The target is a pyocin activator PrtN family protein from Photobacterium.

Target sequence: MRNNSTFAALLTKYDNQILVPLSSVCEEFLGVNYRVARRQYAKNRLLIPIVRLSNSQKAPLLVHLEDLACFIELQRSRAKYQ

Starting minibinder: SSRDYSPAERRRIRRLLERIYAQNARQFAEFYREAVRDGDRRAIRIVERLFARFLRLLERMYREYAADD

This is the structural model for those sequences.
């Protein structure tokens, strides 16, 4: 239920798109600009799973909103343990 | 419970789920056609898996928020 509420809010934010560019999520949800997020991805240190739909260097780095919802709920859970 | 929604609320949720399906199905179809055109078998499998995951998610949302039982 709670994960579904977060997911519904994300769908509203991203105009009902299930896959969104990493550039549109990284500052608000990861706290880093896109250049830093890309470097983290290249080093296998990005905390959210990434989808690439081709092997081209031009292929965008995409985030599935369900995975983003899970990440947000995990961060909320950790904040409660301060 | 999610089943305490009124019939009007359930109809609104069904329409929302239909819009979500239509928008994303078109996007996935475009990704699929591009992958096939490029002969990218890994991309084809990825798109197929992601679309299946999307359909299961919509089915879950329908059961939880829009179903009449």
């Amino acid at each position: 239920m709670r994960n579904n509420s977060t997911f519904a809010a994300l769908l509203t934010k991203y105009d009902n798109q299930i896959l969104v560019p990493l550039s549109s999520v990284c500052e608000e949800f990861l706290g880093v600009n896109y250049r830093v997020a890309r470097r983290q991805y290249a080093k296998n240190r990005l905390l959210i799973p990434i989808v690439r739909l081709s092997n081209s260097q031009k292929a965008p780095l995409l985030v599935h909103l369900e995975d983003l919802a899970c990440f947000i709920e995990l961060q909320r859970s950790r904040a409660k343990y301060q | 419970s999610s089943r305490d929604y009124s019939p009007a609320e359930r109809r609104r949720i069904r329409r929302l789920l239909e819009r979500i399906y239509a928008q994303n199905a078109r996007q996935f179809a475009e990704f699929y056609r591009e992958a096939v055109r490029d002969g990218d078998r890994r991309a084809i499998r990825i798109v197929e898996r992601l679309f299946a995951r999307f359909l299961r998610l919509l089915e879950r949302m329908y059961r939880e928020y829009a179903a009449d039982d």

Every structure and every effect on binding described here is a computer prediction, not a measurement.

What does Asn24Ser + Arg53His do to the starting binder?

Result: The variant is predicted to bind more weakly. The swaps lie in the binder's first and second helices, respectively. Neither design can be placed reliably on the target, so contacts offer no explanation. The start remains the template, the best design so far and the one on which new swaps are made.

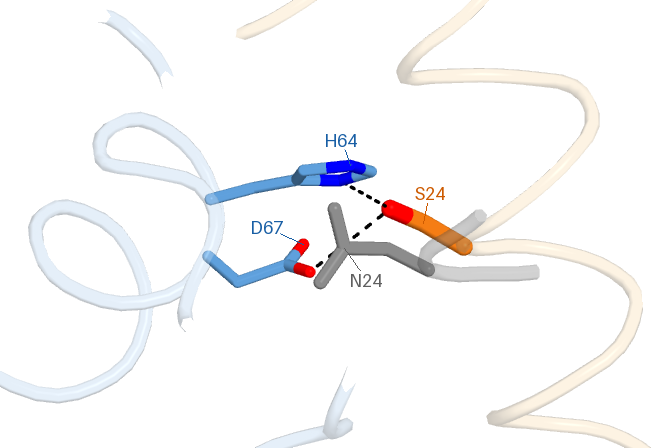
Asn24Ser near target His64 and Asp67, with the old binder overlaid on the new pose; the old side chain is gray, the new one orange and target residues blue. Dashes in these pictures mark polar contacts in a single prediction; some don't hold up in repeat predictions, and the text doesn't count them.

How does Ala43Gly + Ile46Val fare?

Result: It is predicted to bind more tightly and becomes the template. The binder now has a defined placement, with Val46 resting against target Leu53 and Gly43 just reaching it. Both swaps trim the second helix, which may let it approach this target loop, though neither can be credited alone.

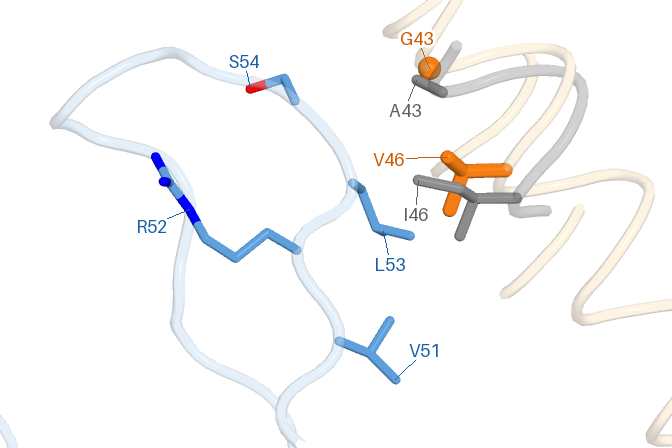
Ala43Gly + Ile46Val with target Val51, Arg52, Leu53 and Ser54.

What happens with Asp40Leu + Leu50Ala?

Result: This variant is predicted to bind much more weakly. In the template, Asp40 in the binder's loop lies against target Ser54, and Leu50 in the second helix meets target Val51. The variant has no reliable placement. Putting a greasy group beside a polar serine and shortening a hydrophobic contact could both contribute.

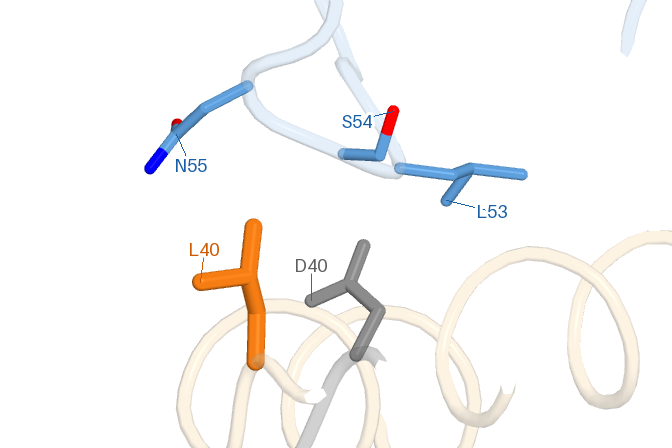
Asp40Leu with target Leu53, Ser54 and Asn55.

What is the effect of Ile20Phe + Met61Phe?

Result: The design is predicted to bind far more weakly. Binder Ile20, on the first helix, had rested on target Asn16, and binder Met61, on the second, on target Phe7. With the two phenylalanines the placement becomes uncertain, perhaps because a rigid ring fits poorly at one or both sites.

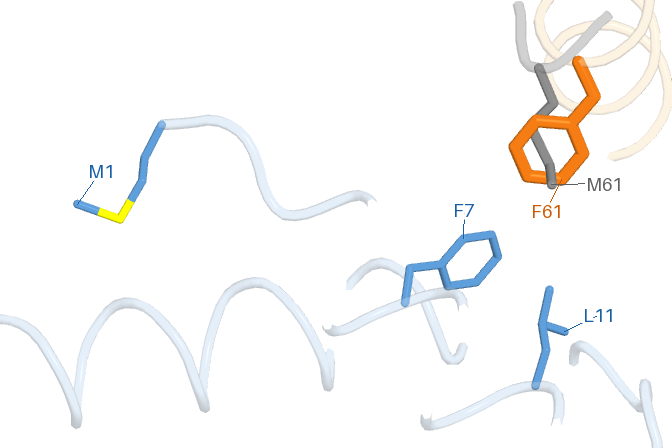
Met61Phe with target Met1, Phe7 and Leu11.

How does Asp40Glu + Arg42Met compare with the template?

Result: It is predicted to bind more weakly. The template's Asp40 contacts target Ser54 and its Arg42 grazes target Asn55, whereas the variant finds no clear position. This polar stretch of target loop may be less suited to a longer acid, or to methionine in place of a hydrogen bond donor.

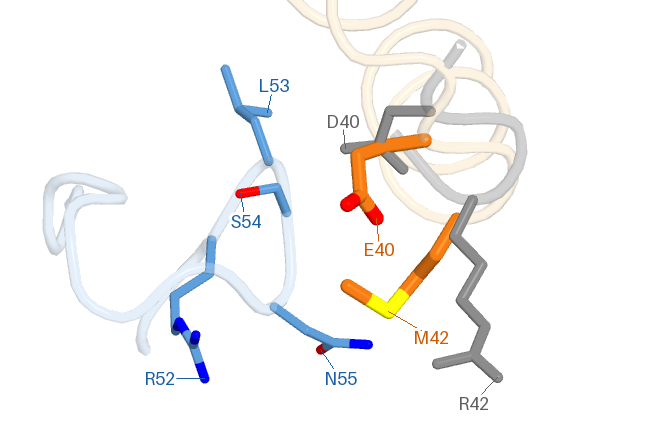
Asp40Glu + Arg42Met with target Arg52, Leu53, Ser54 and Asn55.

What comes of Ile20Met + Met61Glu?

Result: With these swaps the binder is predicted to bind much more weakly. Its placement is no longer dependable, leaving the contacts of position 20 with target Asn16 and position 61 with target Phe7 unresolved. A charge against an aromatic ring is a plausible cost, but the loss of binder Ile20 could matter as much.

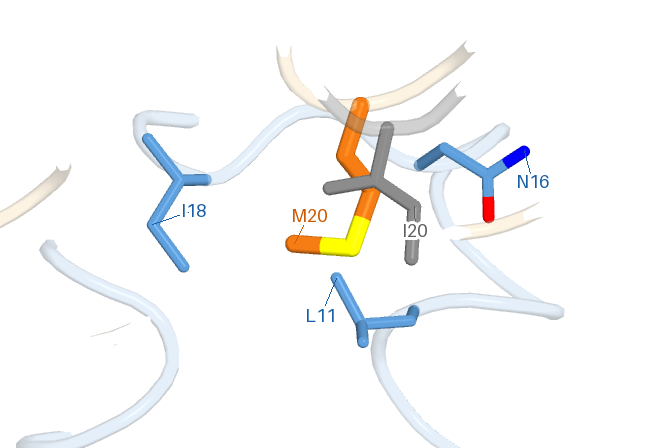
Ile20Met with target Leu11, Asn16 and Ile18.

What does Arg15Glu + Phe54Leu do?

Result: The variant is predicted to bind more tightly, and both swaps are carried forward. Binder position 15 has no lasting target contact before or after. On the second helix, Leu54 only brushes target Ile18, which the phenylalanine pressed against, and binder Phe28 also loses its contact with Ile18.

In exchange, binder Gln23 meets target Asn16, binder Leu50 meets target Leu19, and binder Arg42 hydrogen bonds to the backbone of target Arg52. The smaller residue at 54 may let the helices resettle, although the charge reversal at 15 could contribute too.

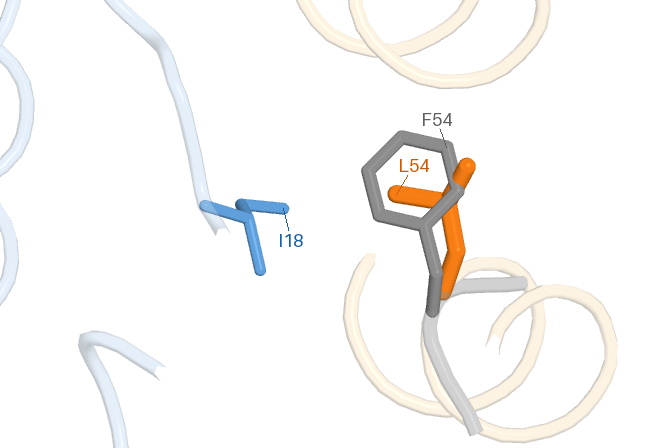
Phe54Leu with target Ile18.

What about Phe31Val?

Result: This design is predicted to bind more weakly. Position 31, on the binder's first helix, lies against target Leu53 with either side chain, so the contacts do not explain the difference. One possibility is that valine, which branches close to the backbone, sits awkwardly at this point in the helix.

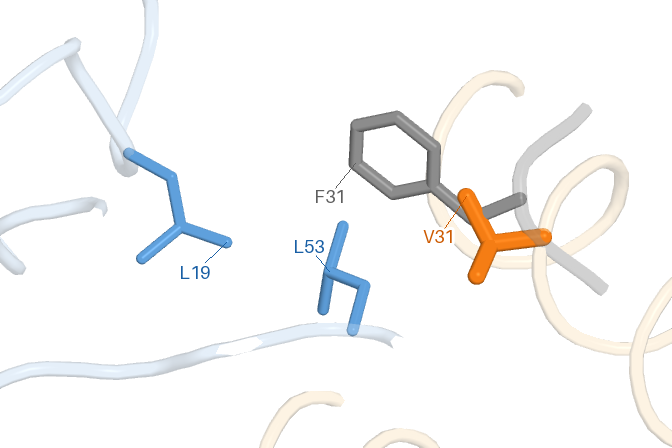
Phe31Val with target Leu19 and Leu53.

How does Gly43Leu + Val46Tyr + Arg53Asn fare?

Result: It is predicted to bind far more weakly. In the template, Gly43 and Val46 face target Leu53, while binder Arg53 lies against target His64 and forms salt bridges with target Glu66 and Asp67. The variant cannot be placed with confidence. Neutral asparagine cannot replace those salt bridges, and tyrosine may crowd the target loop, but the swaps' effects cannot be separated.

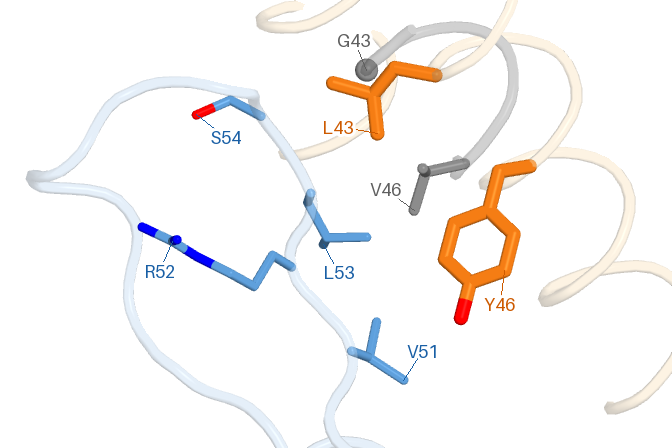
Gly43Leu + Val46Tyr with target Val51, Arg52, Leu53 and Ser54.

What is the effect of Phe31Ala?

Result: The variant is predicted to bind much more tightly and takes over as the template. Binder Ala31 still contacts target Leu53. Nearby, binder Asp40 gains a hydrogen bond to target Asn55, while binder Arg42 loses its bond to the backbone of target Arg52.

Since valine did worse than phenylalanine here, shrinking the side chain is not enough by itself. Alanine is both small and favorable in a helix, a combination that may allow a snug fit against the target's leucine.

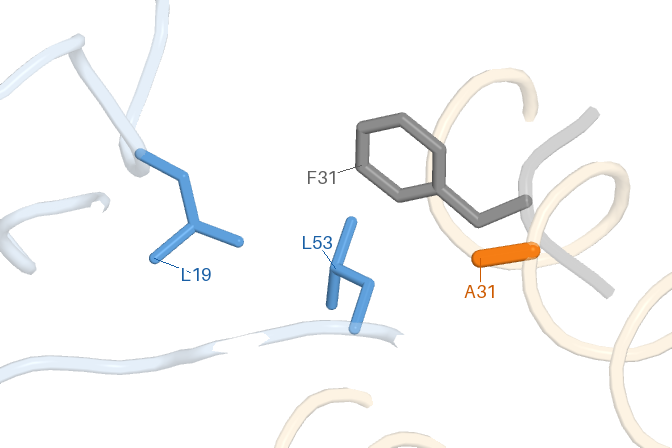
Phe31Ala with target Leu19 and Leu53.

What happens with Glu18Arg + Leu50Thr?

Result: The binder is predicted to bind more weakly. Its position 18 makes no consistent target contact with either charge, and Thr50 touches target Leu19 as leucine did. Added contacts from binder Ile20, Asn24 and Gln27 to target Ile18, Gln17 and Leu53, respectively, do not compensate. A polar hydroxyl beside the target's leucine may be the cost.

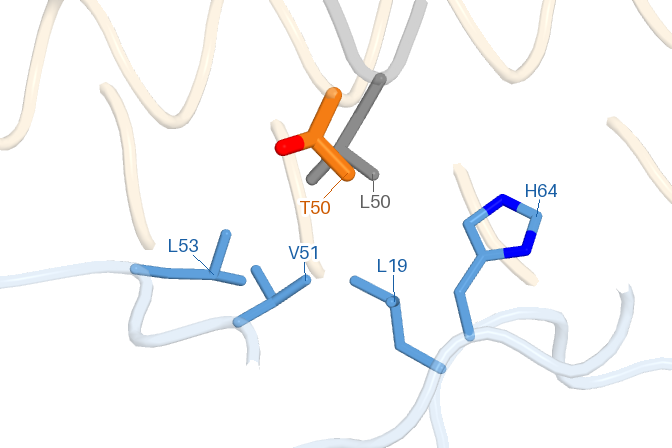
Leu50Thr with target Leu19, Val51, Leu53 and His64.

What does Ile20Leu + Val46Trp do?

Result: This variant is predicted to bind much more weakly. The template's Ile20 rests on target Asn16, and its Val46 lightly touches target Val51, Arg52 and Leu53. After the swaps no dependable placement remains. Tryptophan may be too large for the space beside that loop, though the altered branching at 20 may also matter.

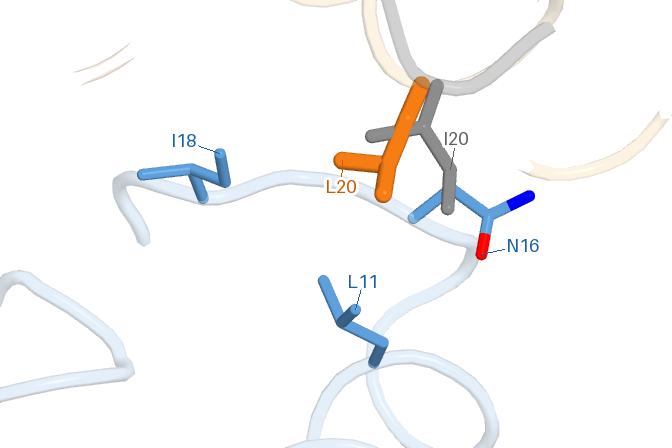
Ile20Leu with target Leu11, Asn16 and Ile18.

How does Leu50Thr fare on its own?

Result: It is predicted to bind more weakly. Binder Thr50 keeps the contact with target Leu19, while binder Asn24 gains one with target Gln17 and binder Val47 with target Leu53. The swap is therefore unfavorable even without Glu18Arg, probably because a short, polar side chain covers this hydrophobic patch less well than leucine.

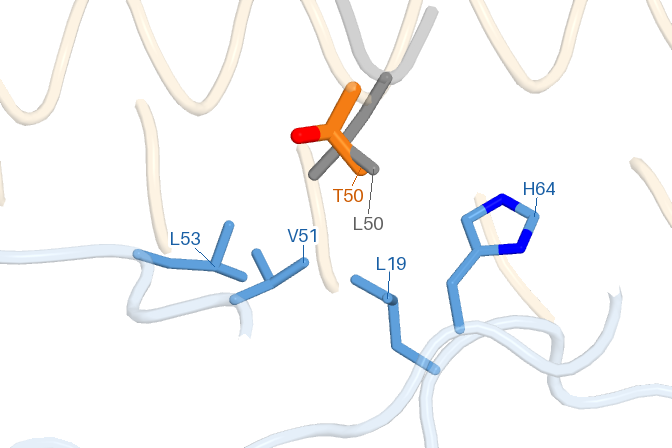
Leu50Thr alone, with target Leu19, Val51, Leu53 and His64.

What comes of Gln23Val + Gln27Met?

Result: The variant is predicted to bind about as tightly as the template, which is kept. On the first helix, Val23 gives up glutamine's hydrogen bond to the backbone of target Asp15 but lies against target Asn16 and Gln17. Binder Met27 settles on target Leu19, which Gln27 only grazed.

Binder Phe28 and Leu54 gain contact with target Ile18, and binder Asn24 with target Gln17, while binder Leu50 leaves target Leu19. The added packing may roughly offset the losses.

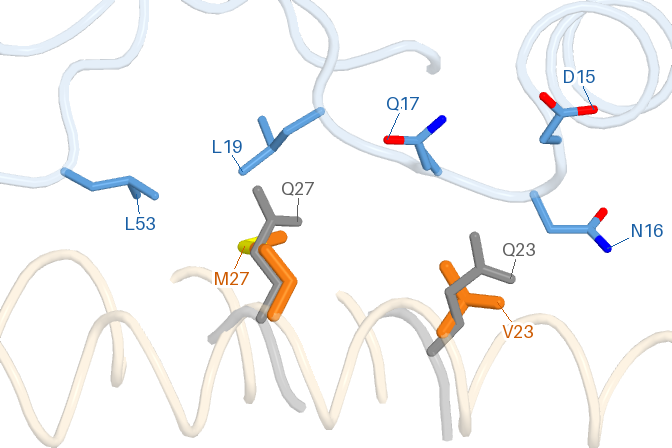
Gln23Val + Gln27Met with target Asp15, Asn16, Gln17, Leu19 and Leu53.

What about Ala31Lys + Met61Val?

Result: This design is predicted to bind far more weakly. Binder Lys31 still meets target Leu53, but brings length and charge to a hydrophobic contact. Binder Val61 loses methionine's light touch on target Phe7 and Leu11. Either change, or both, could account for the drop.

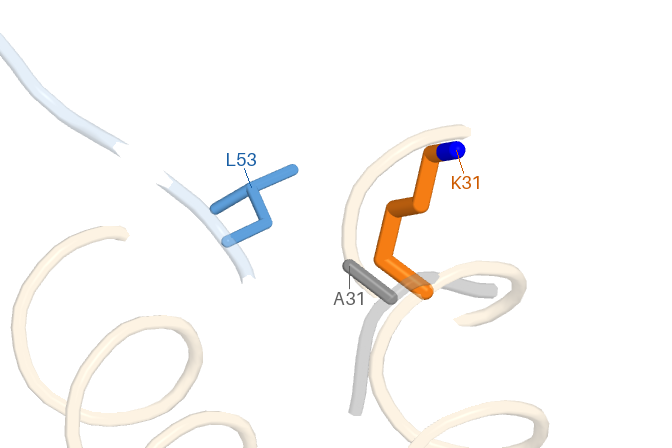
Ala31Lys with target Leu53.

How does Arg42Lys + Leu57Asp compare with the template?

Result: It is predicted to bind much more weakly. Binder Lys42 grazes target Asn55, where arginine reached Ser54 as well. On the second helix, Asp57 remains against target Phe7 but puts a negative charge close to target Glu66. Repulsion and the loss of leucine's nonpolar surface are likely causes, and fuller contact of binder Met61 with target Ala8 and Leu11 does not make up the difference.

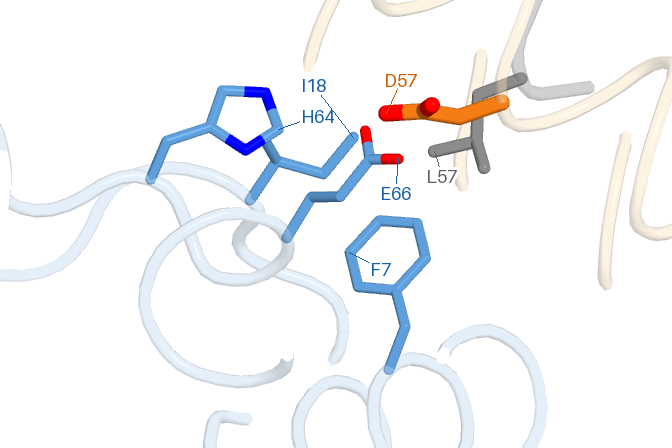
Leu57Asp with target Phe7, Ile18, His64 and Glu66.

What happens with Gln23Arg + Asn24His + Arg60Gln?

Result: The variant is predicted to bind far more weakly. Binder Arg23 keeps the backbone hydrogen bond to target Asp15 and adds a salt bridge with it. However, where binder Asn24 bonded to the backbones of target Asn16 and Ile18, histidine keeps only the Ile18 bond. Binder Gln60 loses arginine's salt bridge to target Glu66 and merely brushes target Asn4.

Binder Ala31 also parts from target Leu53. Together these losses seem to outweigh the new charge pair and some extra packing by binder Leu50 and Met61.

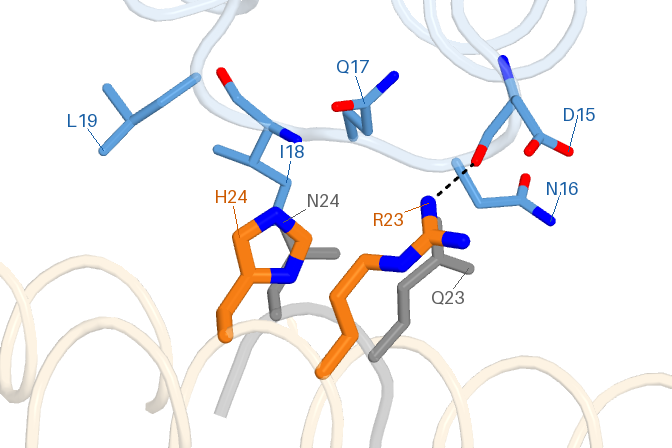
Gln23Arg + Asn24His with target Asp15, Asn16, Gln17, Ile18 and Leu19.

What does Glu18Arg + Phe28Leu + Gly43Phe do?

Result: It is predicted to bind more tightly, and all three swaps enter the template. Binder Gly43 scarcely reached target Leu53, whereas Phe43 lies along target Arg52, Leu53, Ser54 and Asn55. Binder Leu28 trades phenylalanine's packing against target Leu19 for light contact with Leu19 and Leu53, and binder position 18 still has no steady partner.

Binder Asn24 and Gln27 gain hydrogen bonds to target Gln17, while binder Asp40 loses its bond to target Asn55 and binder Leu50 its contact with target Leu19. The ring's broad coverage of the loop is a plausible source of the gain, but no variant isolates it.

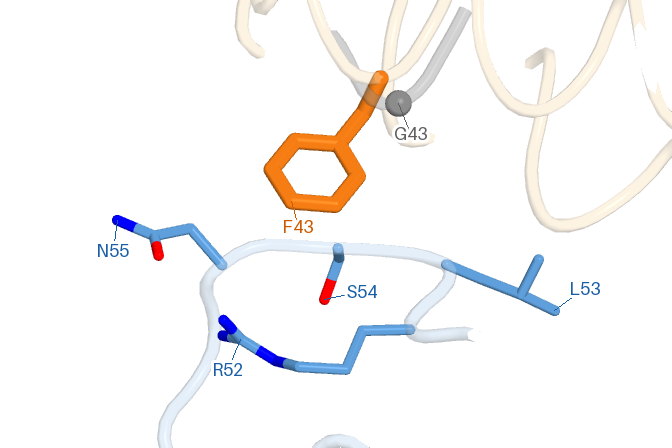
Gly43Phe with target Arg52, Leu53, Ser54 and Asn55.

What is the effect of Ile20Lys?

Result: With this single swap the binder is predicted to bind much more weakly. Its Ile20 had rested on target Asn16, and the lysine variant has no reliable placement. A compact, nonpolar side chain may be needed to seat the first helix. That would fit the variants with phenylalanine, methionine and leucine here, although each carried a second swap.

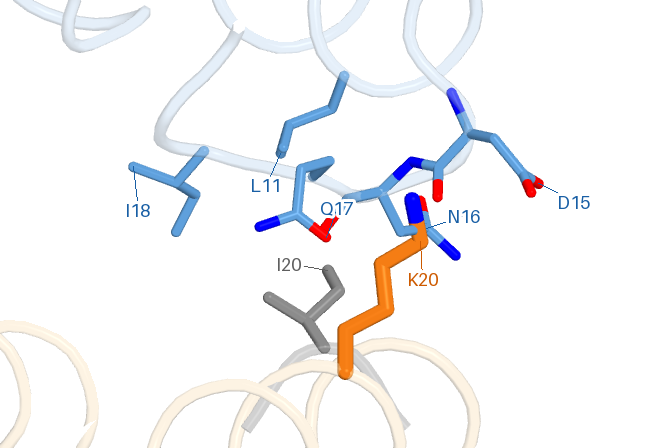
Ile20Lys, with the variant overlaid on the earlier design's pose, near target Leu11, Asp15, Asn16, Gln17 and Ile18.

Which design comes out best overall?

It is the last template, which differs from the start by Arg15Glu + Glu18Arg + Phe28Leu + Phe31Ala + Ala43Phe + Ile46Val + Phe54Leu. It is predicted to bind far more tightly than the starting binder, and its interface is modelled with confidence.

Final sequence: SSRDYSPAERRRIRELLRRIYAQNARQLAEAYREAVRDGDRRFIRVVERLFARLLRLLERMYREYAADD

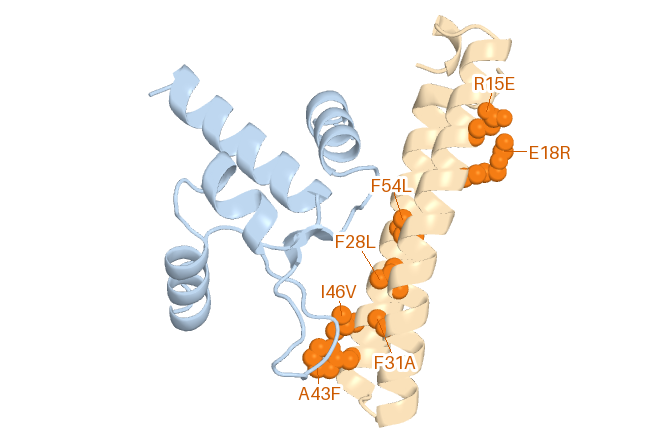
The whole final complex, with the target pale blue, the binder pale orange and the side chains that differ from the start as orange spheres.

What does this target want from a binder?

Along the target's Asp15 to Ile18 loop, the predictions favor isoleucine at binder position 20, followed by amide side chains that hydrogen bond to the loop. Binder Gln23 bonds to the backbone of target Asp15, binder Asn24 to the backbones of target Asn16 and Ile18, and both join binder Gln27 in bonding to target Gln17. Positions 23 and 27 also tolerate valine and methionine as a pair.

Around target Leu53, they favor alanine at binder position 31, the clearest gain from a single swap. Phenylalanine at 43 and valine at 46 also appear to suit this loop, though each arrived with other swaps. Further along the second helix, they favor a nonpolar Leu57 against target Phe7, with positive charges facing the target's acids: binder Arg53 pairs with Glu66 and Asp67, and binder Arg60 with Glu66. Binder Glu64 adds a hydrogen bond to target Asn4, but was never varied.

The predictions argue directly against lysine at binder position 20, valine at 31 and threonine at 50. Less directly, from combined swaps, they argue against other replacements of Ile20, lysine at 31, large aromatic rings at 46, acids at 57 or 61 beside target Phe7, and removing the positive charge at 53 or 60.